The target is glutathione peroxidase from Bacteriovorax stolpii.

Target sequence: MKGDIYQFELNNQDHEKFSLEEYRGKTFMIVNVTSDCTMTYQDKKLEKLYQKYKDQGLHILAIPSSNFNTVSGQNLKHYSFPVAEEVSVRGKNQHPLYDYLTHEAPEAVEQFYSIAKKAFIAQKMDEGMVTDVLWNYEKFLIGKDGEIIQRFSSEIEPDDSRIARAIEGQILF

Starting nanobody, numbered sequentially like the target: EVQLVESGGGLVQAGGSLRLSCVASGIITSNNLLAWYRQPPGNERDWVATIWRGNTVYADSVKGRFTVSRDNAKNTLYLQMNSLEPEDTATYYCWDQNRSIWGQGTLVTVSS

Co-folded model of the target and the binder:
């Protein structure tokens, strides 16, 4: 459903509401993130990805979540791209944006070793579906018309050539 | 940089048991999603078992025979393998999802 993504609202870090309408006509990537110190390996890579493509029109929106860690994430990481207020990305209190994203893009590009995580979390965490967000650092690339171009599993890191190719397909024209 | 090191592999007769260890050089907690994989000779690496927050899941081929556990005080993941079959012959690897790292592997050979 093209164009429906822009109706969704989030809060920023100052608890002020904003709409994804701000991204209309832009290529942007939505990434769920965490403050858990054992899960920091993608942060520098995300920043490098943004720096590489920002001047060509890539935007990134980071959305914090504590669904996959037990530590309340009060001290969020700082990026040069926007960070929203924390939401739940799966389960009973899932934010409507993530309900939309996972229904429109139920399958992600993944690695062979994603199966251990998929089987476990779907069976044990919250009666959620295997198509819900399964870990930190899932990425949804959104095209200029609001279409979800590609969902990437957490194991597909920001420096993976498949992410670069997907982004370049959206911004080089 | 944190490393994972597996040990405890070797040659064992069918029906036997082995216990594998995977020691991390850094801190692991119950929030670390840890897994065992195995790569049979000439084949792709297959999932074996996962542990996260004290809960475990297993591949169908090893249910009832293998048990994964952890000792966070020792930064160690274990795999207890009982009733071993020749089809269990593989290099066994541990995986830490949180850090996206693999161990070097330990070879298990089960003779008939």
């Amino acid at each position: 459903m093209k164009g429906d993504i822009y109706q969704f609202e989030l809060n920023n870090q100052d608890h002020e509401k904003f709409s994804l309408e701000e991204y209309r006509g832009k290529t942007f990537m939505i990434v769920n993130v965490t403050s858990d110190c054992t899960m920091t390996y993608q942060d520098k890579k995300l920043e490098k990805l943004y720096q590489k493509y920002k001047d060509q029109g890539l935007h990134i929106l980071a959305i914090p979540s504590s669904n996959f860690n037990t530590v309340s994430g009060q001290n969020l990481k700082h990026y040069s791209f926007p960070v929203a207020e924390e939401v739940s990305v799966r389960g009973k209190n899932q934010h409507p944006l993530y309900d939309y994203l996972t229904h429109e893009a139920p399958e992600a590009v993944e690695q062979f070793y994603s199966i251990a995580k998929k089987a476990f979390i779907a069976q044990k965490m919250d009666e959620g579906m295997v198509t819900d967000v399964l870990w930190n650092y899932e990425k949804f690339l959104i095209g200029k018309d609001g279409e979800i171009i590609q969902r990437f599993s957490s194991e597909i890191e920001p420096d993976d050539s498949r992410i670069a190719r997907a982004i370049e397909g959206q911004i080089l024209f | 940089e944190v490393q994972l090191v597996e040990s405890g592999g070797g040659l064992v007769q069918a029906g036997g048991s082995l216990r594998l260890s995977c020691v991390a050089s850094g801190i692991i907690t119950s929030n670390n999603l840890l897994a065992w994989y195995r790569q049979p000779p000439g084949n792709e690496r297959d999932w074996v078992a996962t542990i996260w927050r004290g809960n475990t899941v297993y591949a169908d081929s090893v249910k009832g025979r293998f048990t994964v556990s952890r000792d966070n005080a020792k930064n160690t993941l274990y795999l207890q393998m009982n009733s071993l079959e020749p089809e269990d012959t593989a290099t066994y690897y541990c995986w830490d999802q949180n850090r996206s790292i693999w161990g070097q592997g330990t070879l298990v050979t089960v003779s008939s």

All structures and binding effects here are computed predictions, not measurements.

## Trial 1: W52F

The binder's Trp52, in CDR2, lay against the target's Phe68, Phe120, Met125 and Trp135. Swapping it for phenylalanine was predicted to weaken binding sharply. The pose shifted, and the smaller ring met Lys124 but lost Phe68. This largely hydrophobic patch probably needs the broader indole.

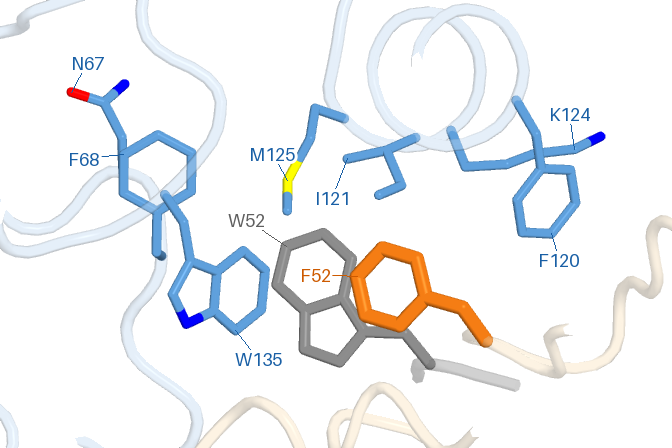
W52F beside target Phe68, Phe120, Met125 and Trp135, with the old side chain gray, the new one orange and target residues blue. Dashes in these pictures mark polar contacts in a single prediction; the text follows the consensus of the predictions, so the two can differ.

## Trial 2: R99K

Arg99, in the binder's CDR3, only grazed the target's Thr38 and Tyr41. With lysine there, the design underperformed in silico. Lys99 brushed Tyr41 alone, and the binder moved, losing contacts elsewhere. Positive charge by itself was apparently no substitute for arginine.

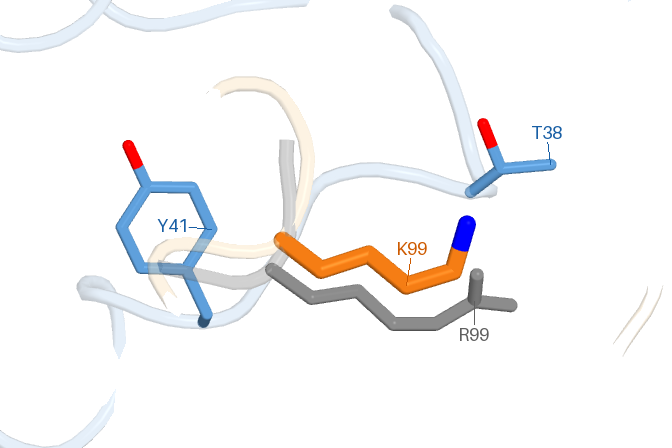
R99K with target Thr38 and Tyr41.

## Trial 3: W52L

This swap put leucine in place of the binder's Trp52, which touched target Phe68, Phe120, Met125 and Trp135. Predicted binding weakened greatly. In a shifted pose, leucine retained only Phe120, suggesting that it was too short to span the patch.

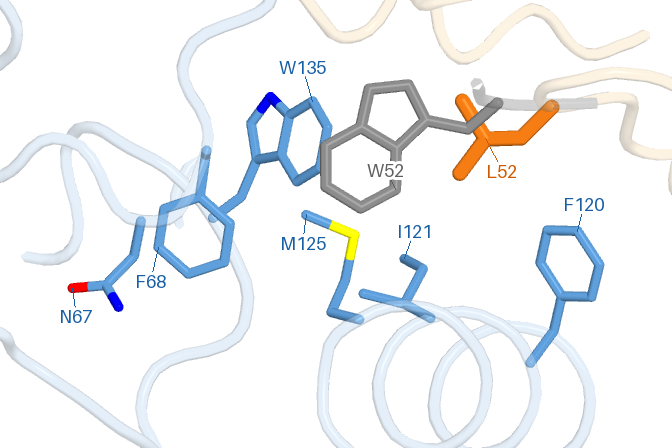
W52L among target Phe68, Phe120, Met125 and Trp135.

## Trial 4: S100L

The binder's Ser100, in CDR3, touched target Tyr41 and hydrogen-bonded to Glu157. Leucine left predicted binding essentially unchanged, and the starting sequence remained the working design. Leu100 kept Tyr41 but gave up the hydrogen bond, a loss perhaps offset by new contacts elsewhere as the pose moved.

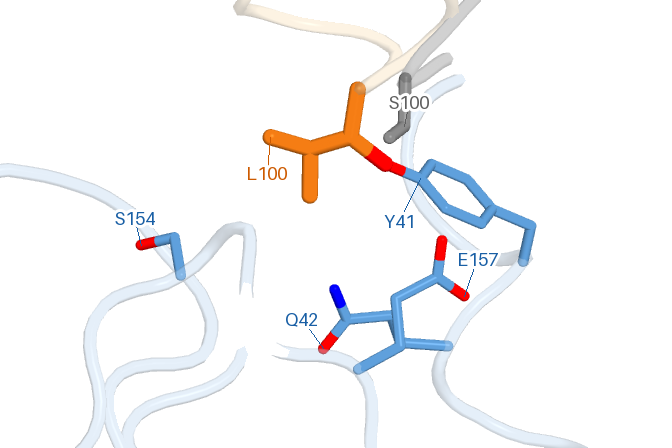
S100L near target Tyr41 and Glu157.

## Trial 5: Q97L

Gln97, in the binder's CDR3, rested on target Trp135 and hydrogen-bonded to Glu155. The leucine variant underperformed badly in silico. It could not be placed reliably on the target, so its contacts are unknown, though a polar side chain may be needed here.

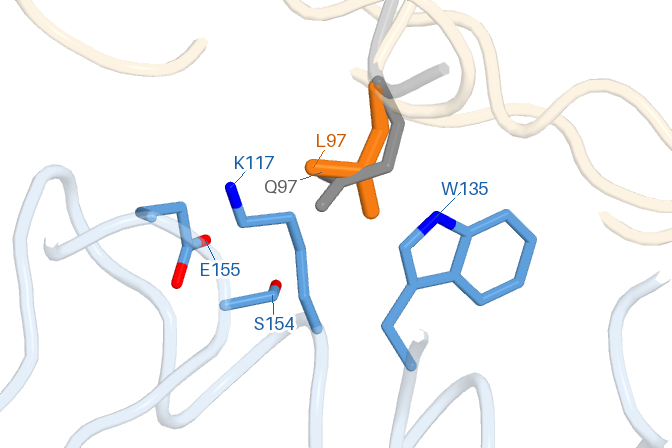
Q97L with target Lys117, Trp135 and Glu155.

## Trial 6: N31L

In CDR1, the binder's Asn31 contacted the target loop residues Asn69 and Thr70. A swap to leucine was predicted to weaken binding. Leu31 reached only Thr70, and the binder's framework residue Tyr37 lost its hydrogen bond to the backbone of target Tyr113. A hydrophobic side chain may suit this polar loop poorly.

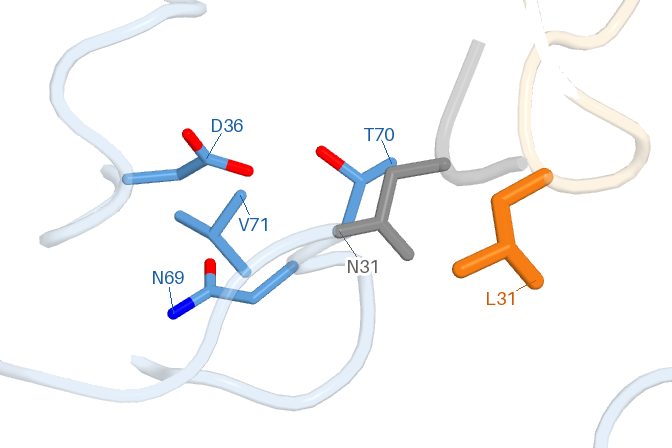
N31L beside target Asn69 and Thr70.

## Trial 7: N31Q

The binder's Asn31, against target Asn69 and Thr70, was next lengthened to glutamine. This variant outperformed the starting sequence in silico and became the working design.

Gln31 touched only Thr70, as leucine had, but kept a polar amide. The pose shifted: binder Leu33 moved from target Lys117 to Ile121, and binder Tyr37 traded its hydrogen bond to the Tyr113 backbone for bonds to Lys117 and the Phe112 backbone. That reseating may have helped, although S100L produced a similar one without benefit.

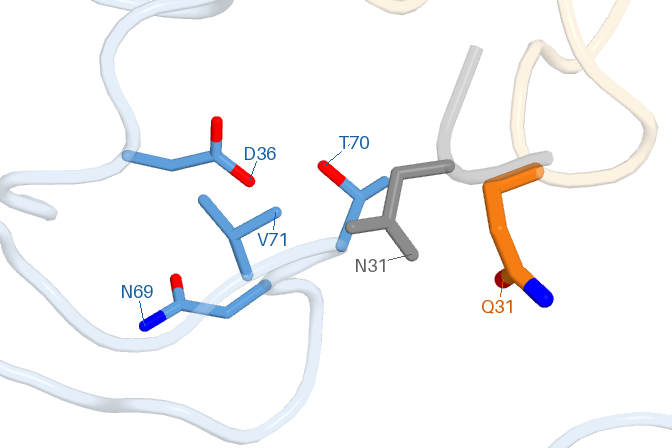
N31Q beside target Asn69 and Thr70.

## Trial 8: W52M

The binder's Trp52 now nestled among target Phe120, Ile121, Lys124, Met125 and Trp135. Replacing it with methionine was predicted to weaken binding severely. No dependable pose emerged. Taken with the phenylalanine and leucine results, this suggests that the site needs tryptophan's size and shape as well as hydrophobicity.

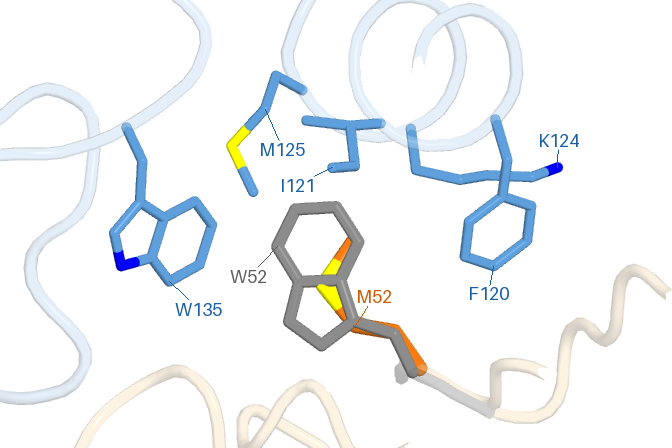
W52M among target Phe120, Ile121, Lys124, Met125 and Trp135.

## Trial 9: N55D

Asn55, in the binder's CDR2, lay against target Phe120 and Lys124 and hydrogen-bonded to the lysine. Aspartate was predicted to strengthen binding, and the swap joined N31Q in the working design. Asp55 kept both neighbors and formed a salt bridge with Lys124. The likely benefit was a complementary charge added with almost no change in shape.

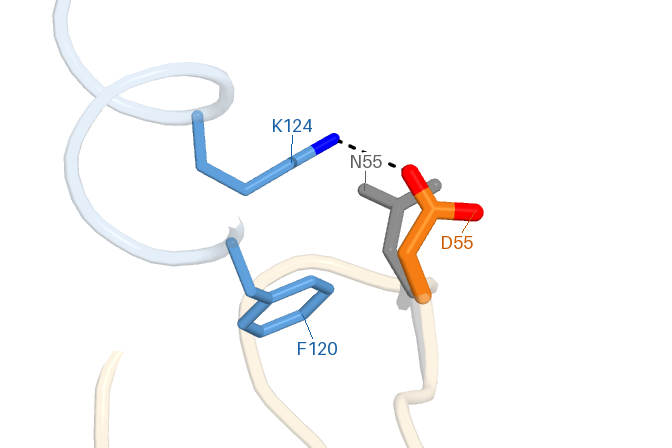
N55D with target Phe120 and Lys124.

## Trial 10: S100W

Tryptophan replaced the binder's Ser100, which still touched target Tyr41 and hydrogen-bonded to Glu157. The result outperformed the working design in silico and was carried forward.

Trp100 spread across Tyr41, Ser154, Glu155 and Glu157 while preserving a hydrogen bond to Glu157. It probably helped by combining broad packing with hydrogen bonding, which leucine had not done. Binder Gln31 lost its contact with target Thr70, so that contact appeared dispensable.

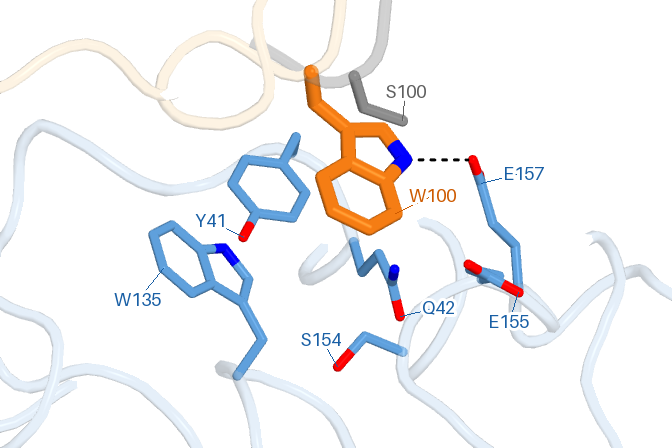
S100W against target Tyr41, Ser154, Glu155 and Glu157.

## Trial 11: R99I

The binder's Arg99, in only glancing contact with target Tyr41, was swapped for isoleucine. Binding was predicted to weaken. Ile99 skimmed Tyr41 just as lightly, and binder Gln31 regained target Thr70. These contacts do not explain why arginine was preferred over both isoleucine and lysine.

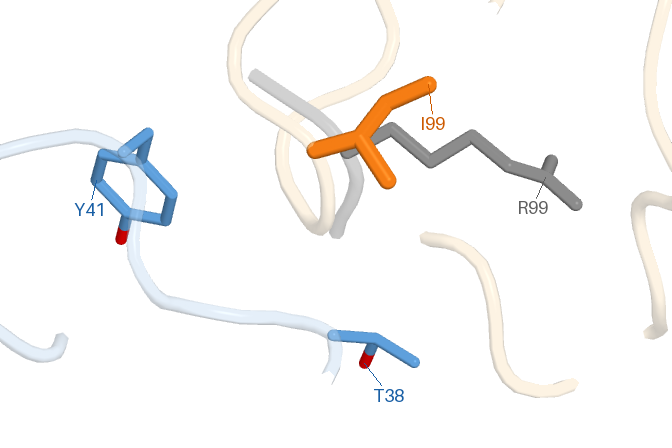
R99I near target Thr38 and Tyr41.

## Trial 12: T29S

Thr29, in the binder's CDR1, had no consistent contact with the target. Serine performed about equally in silico and was not adopted. It stayed clear of the target too, so removing a methyl group here probably mattered little.

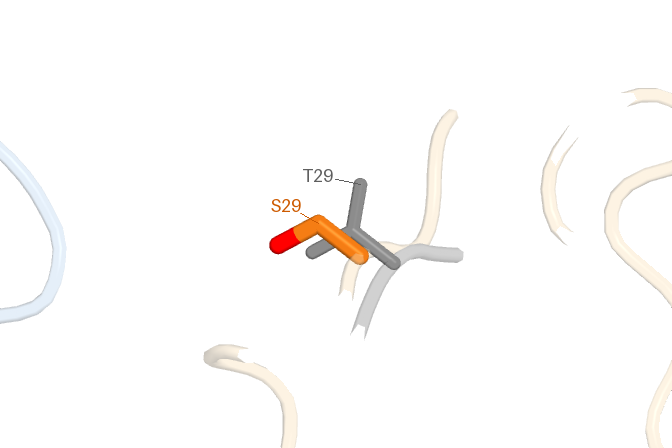
T29S, with no target residue close enough to be drawn.

## Trial 13: N98W

The binder's Asn98, in CDR3, leaned on target Met39. With tryptophan in its place, the design fell far short of the working design in silico. Trp98 added contacts with Phe68, Asn69, Thr70 and Trp135, but binder Trp52 lost its own contact with Trp135. The new ring may have crowded out a more valuable interaction.

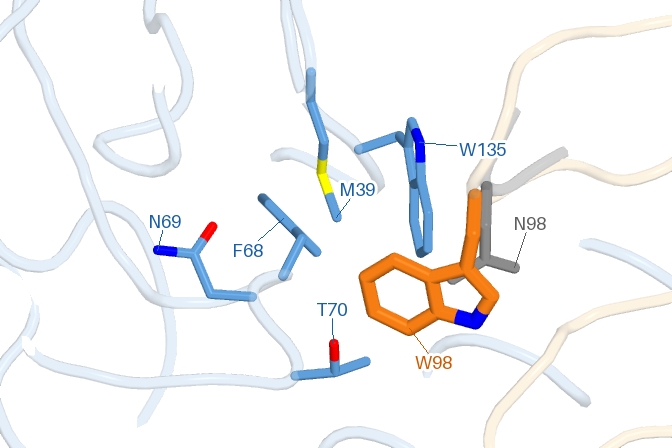
N98W with target Met39, Phe68, Asn69, Thr70 and Trp135.

## Trial 14: T50P

Thr50, in the binder's CDR2, sat against target Phe120. Proline was predicted to weaken binding substantially. It still touched Phe120, but binder Trp47 lost target Lys117 and binder Val57 lost target Ala116. Proline's constrained backbone and missing amide hydrogen may have distorted the strand supporting this face.

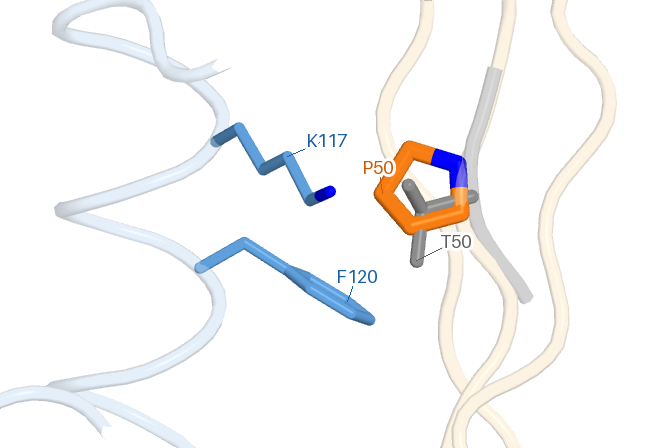
T50P near target Lys117 and Phe120.

## Trial 15: R53E

The binder's Arg53, in CDR2, hydrogen-bonded to the backbone of target Lys124. Swapping it for glutamate gave a design that underperformed in silico. Glu53 formed a salt bridge with Lys124, but the backbone bond disappeared and binder Asp55 no longer packed against that lysine. The neighboring acids may have competed for the same partner.

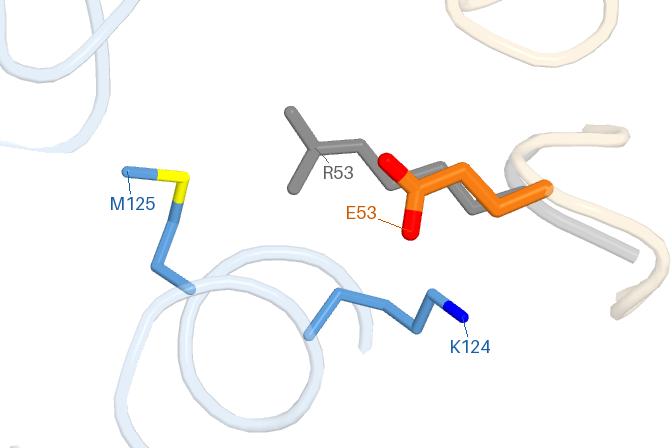
R53E beside target Lys124 and Met125.

## What the predictions favor

The best design carried N31Q, N55D and S100W. It far outperformed the starting nanobody in silico, and its interface was modelled with confidence.

Final sequence: EVQLVESGGGLVQAGGSLRLSCVASGIITSQNLLAWYRQPPGNERDWVATIWRGDTVYADSVKGRFTVSRDNAKNTLYLQMNSLEPEDTATYYCWDQNRWIWGQGTLVTVSS

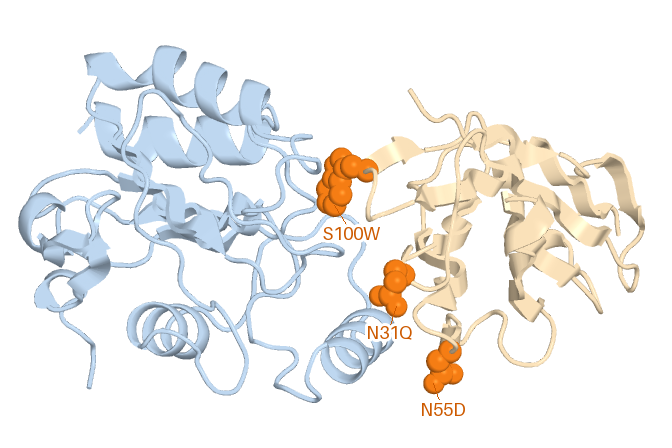
The final complex, with the target pale blue, the binder pale orange and side chains that differ from the start as orange spheres.

The predictions favor a binder built around the target's helical stretch from Ala116 to Met125 and the nearby Trp135. Tryptophan at binder position 52 covered this hydrophobic patch, and every smaller replacement tried cost heavily. Binder Leu33, Thr50 and Val57 packed around it. Framework residues Tyr37, Arg45, Trp47 and Trp102 extended the interface over target Phe112 to Lys117, though none was varied.

At the target's Lys124, the favored arrangement was aspartate at binder position 55 for the salt bridge and arginine at 53 for the backbone hydrogen bond. Target Tyr41 and Glu157 suited a large, hydrogen-bonding tryptophan at binder position 100. Glutamine was preferred at binder positions 31 and 97, and arginine at 99 despite its slight contact.

The predictions argue against leucine at binder position 31 or 97, proline at 50, a second acid at 53 and tryptophan at 98. An added salt bridge or a wider footprint did not improve predicted binding when it disturbed contacts that binder Asp55 or Trp52 already made.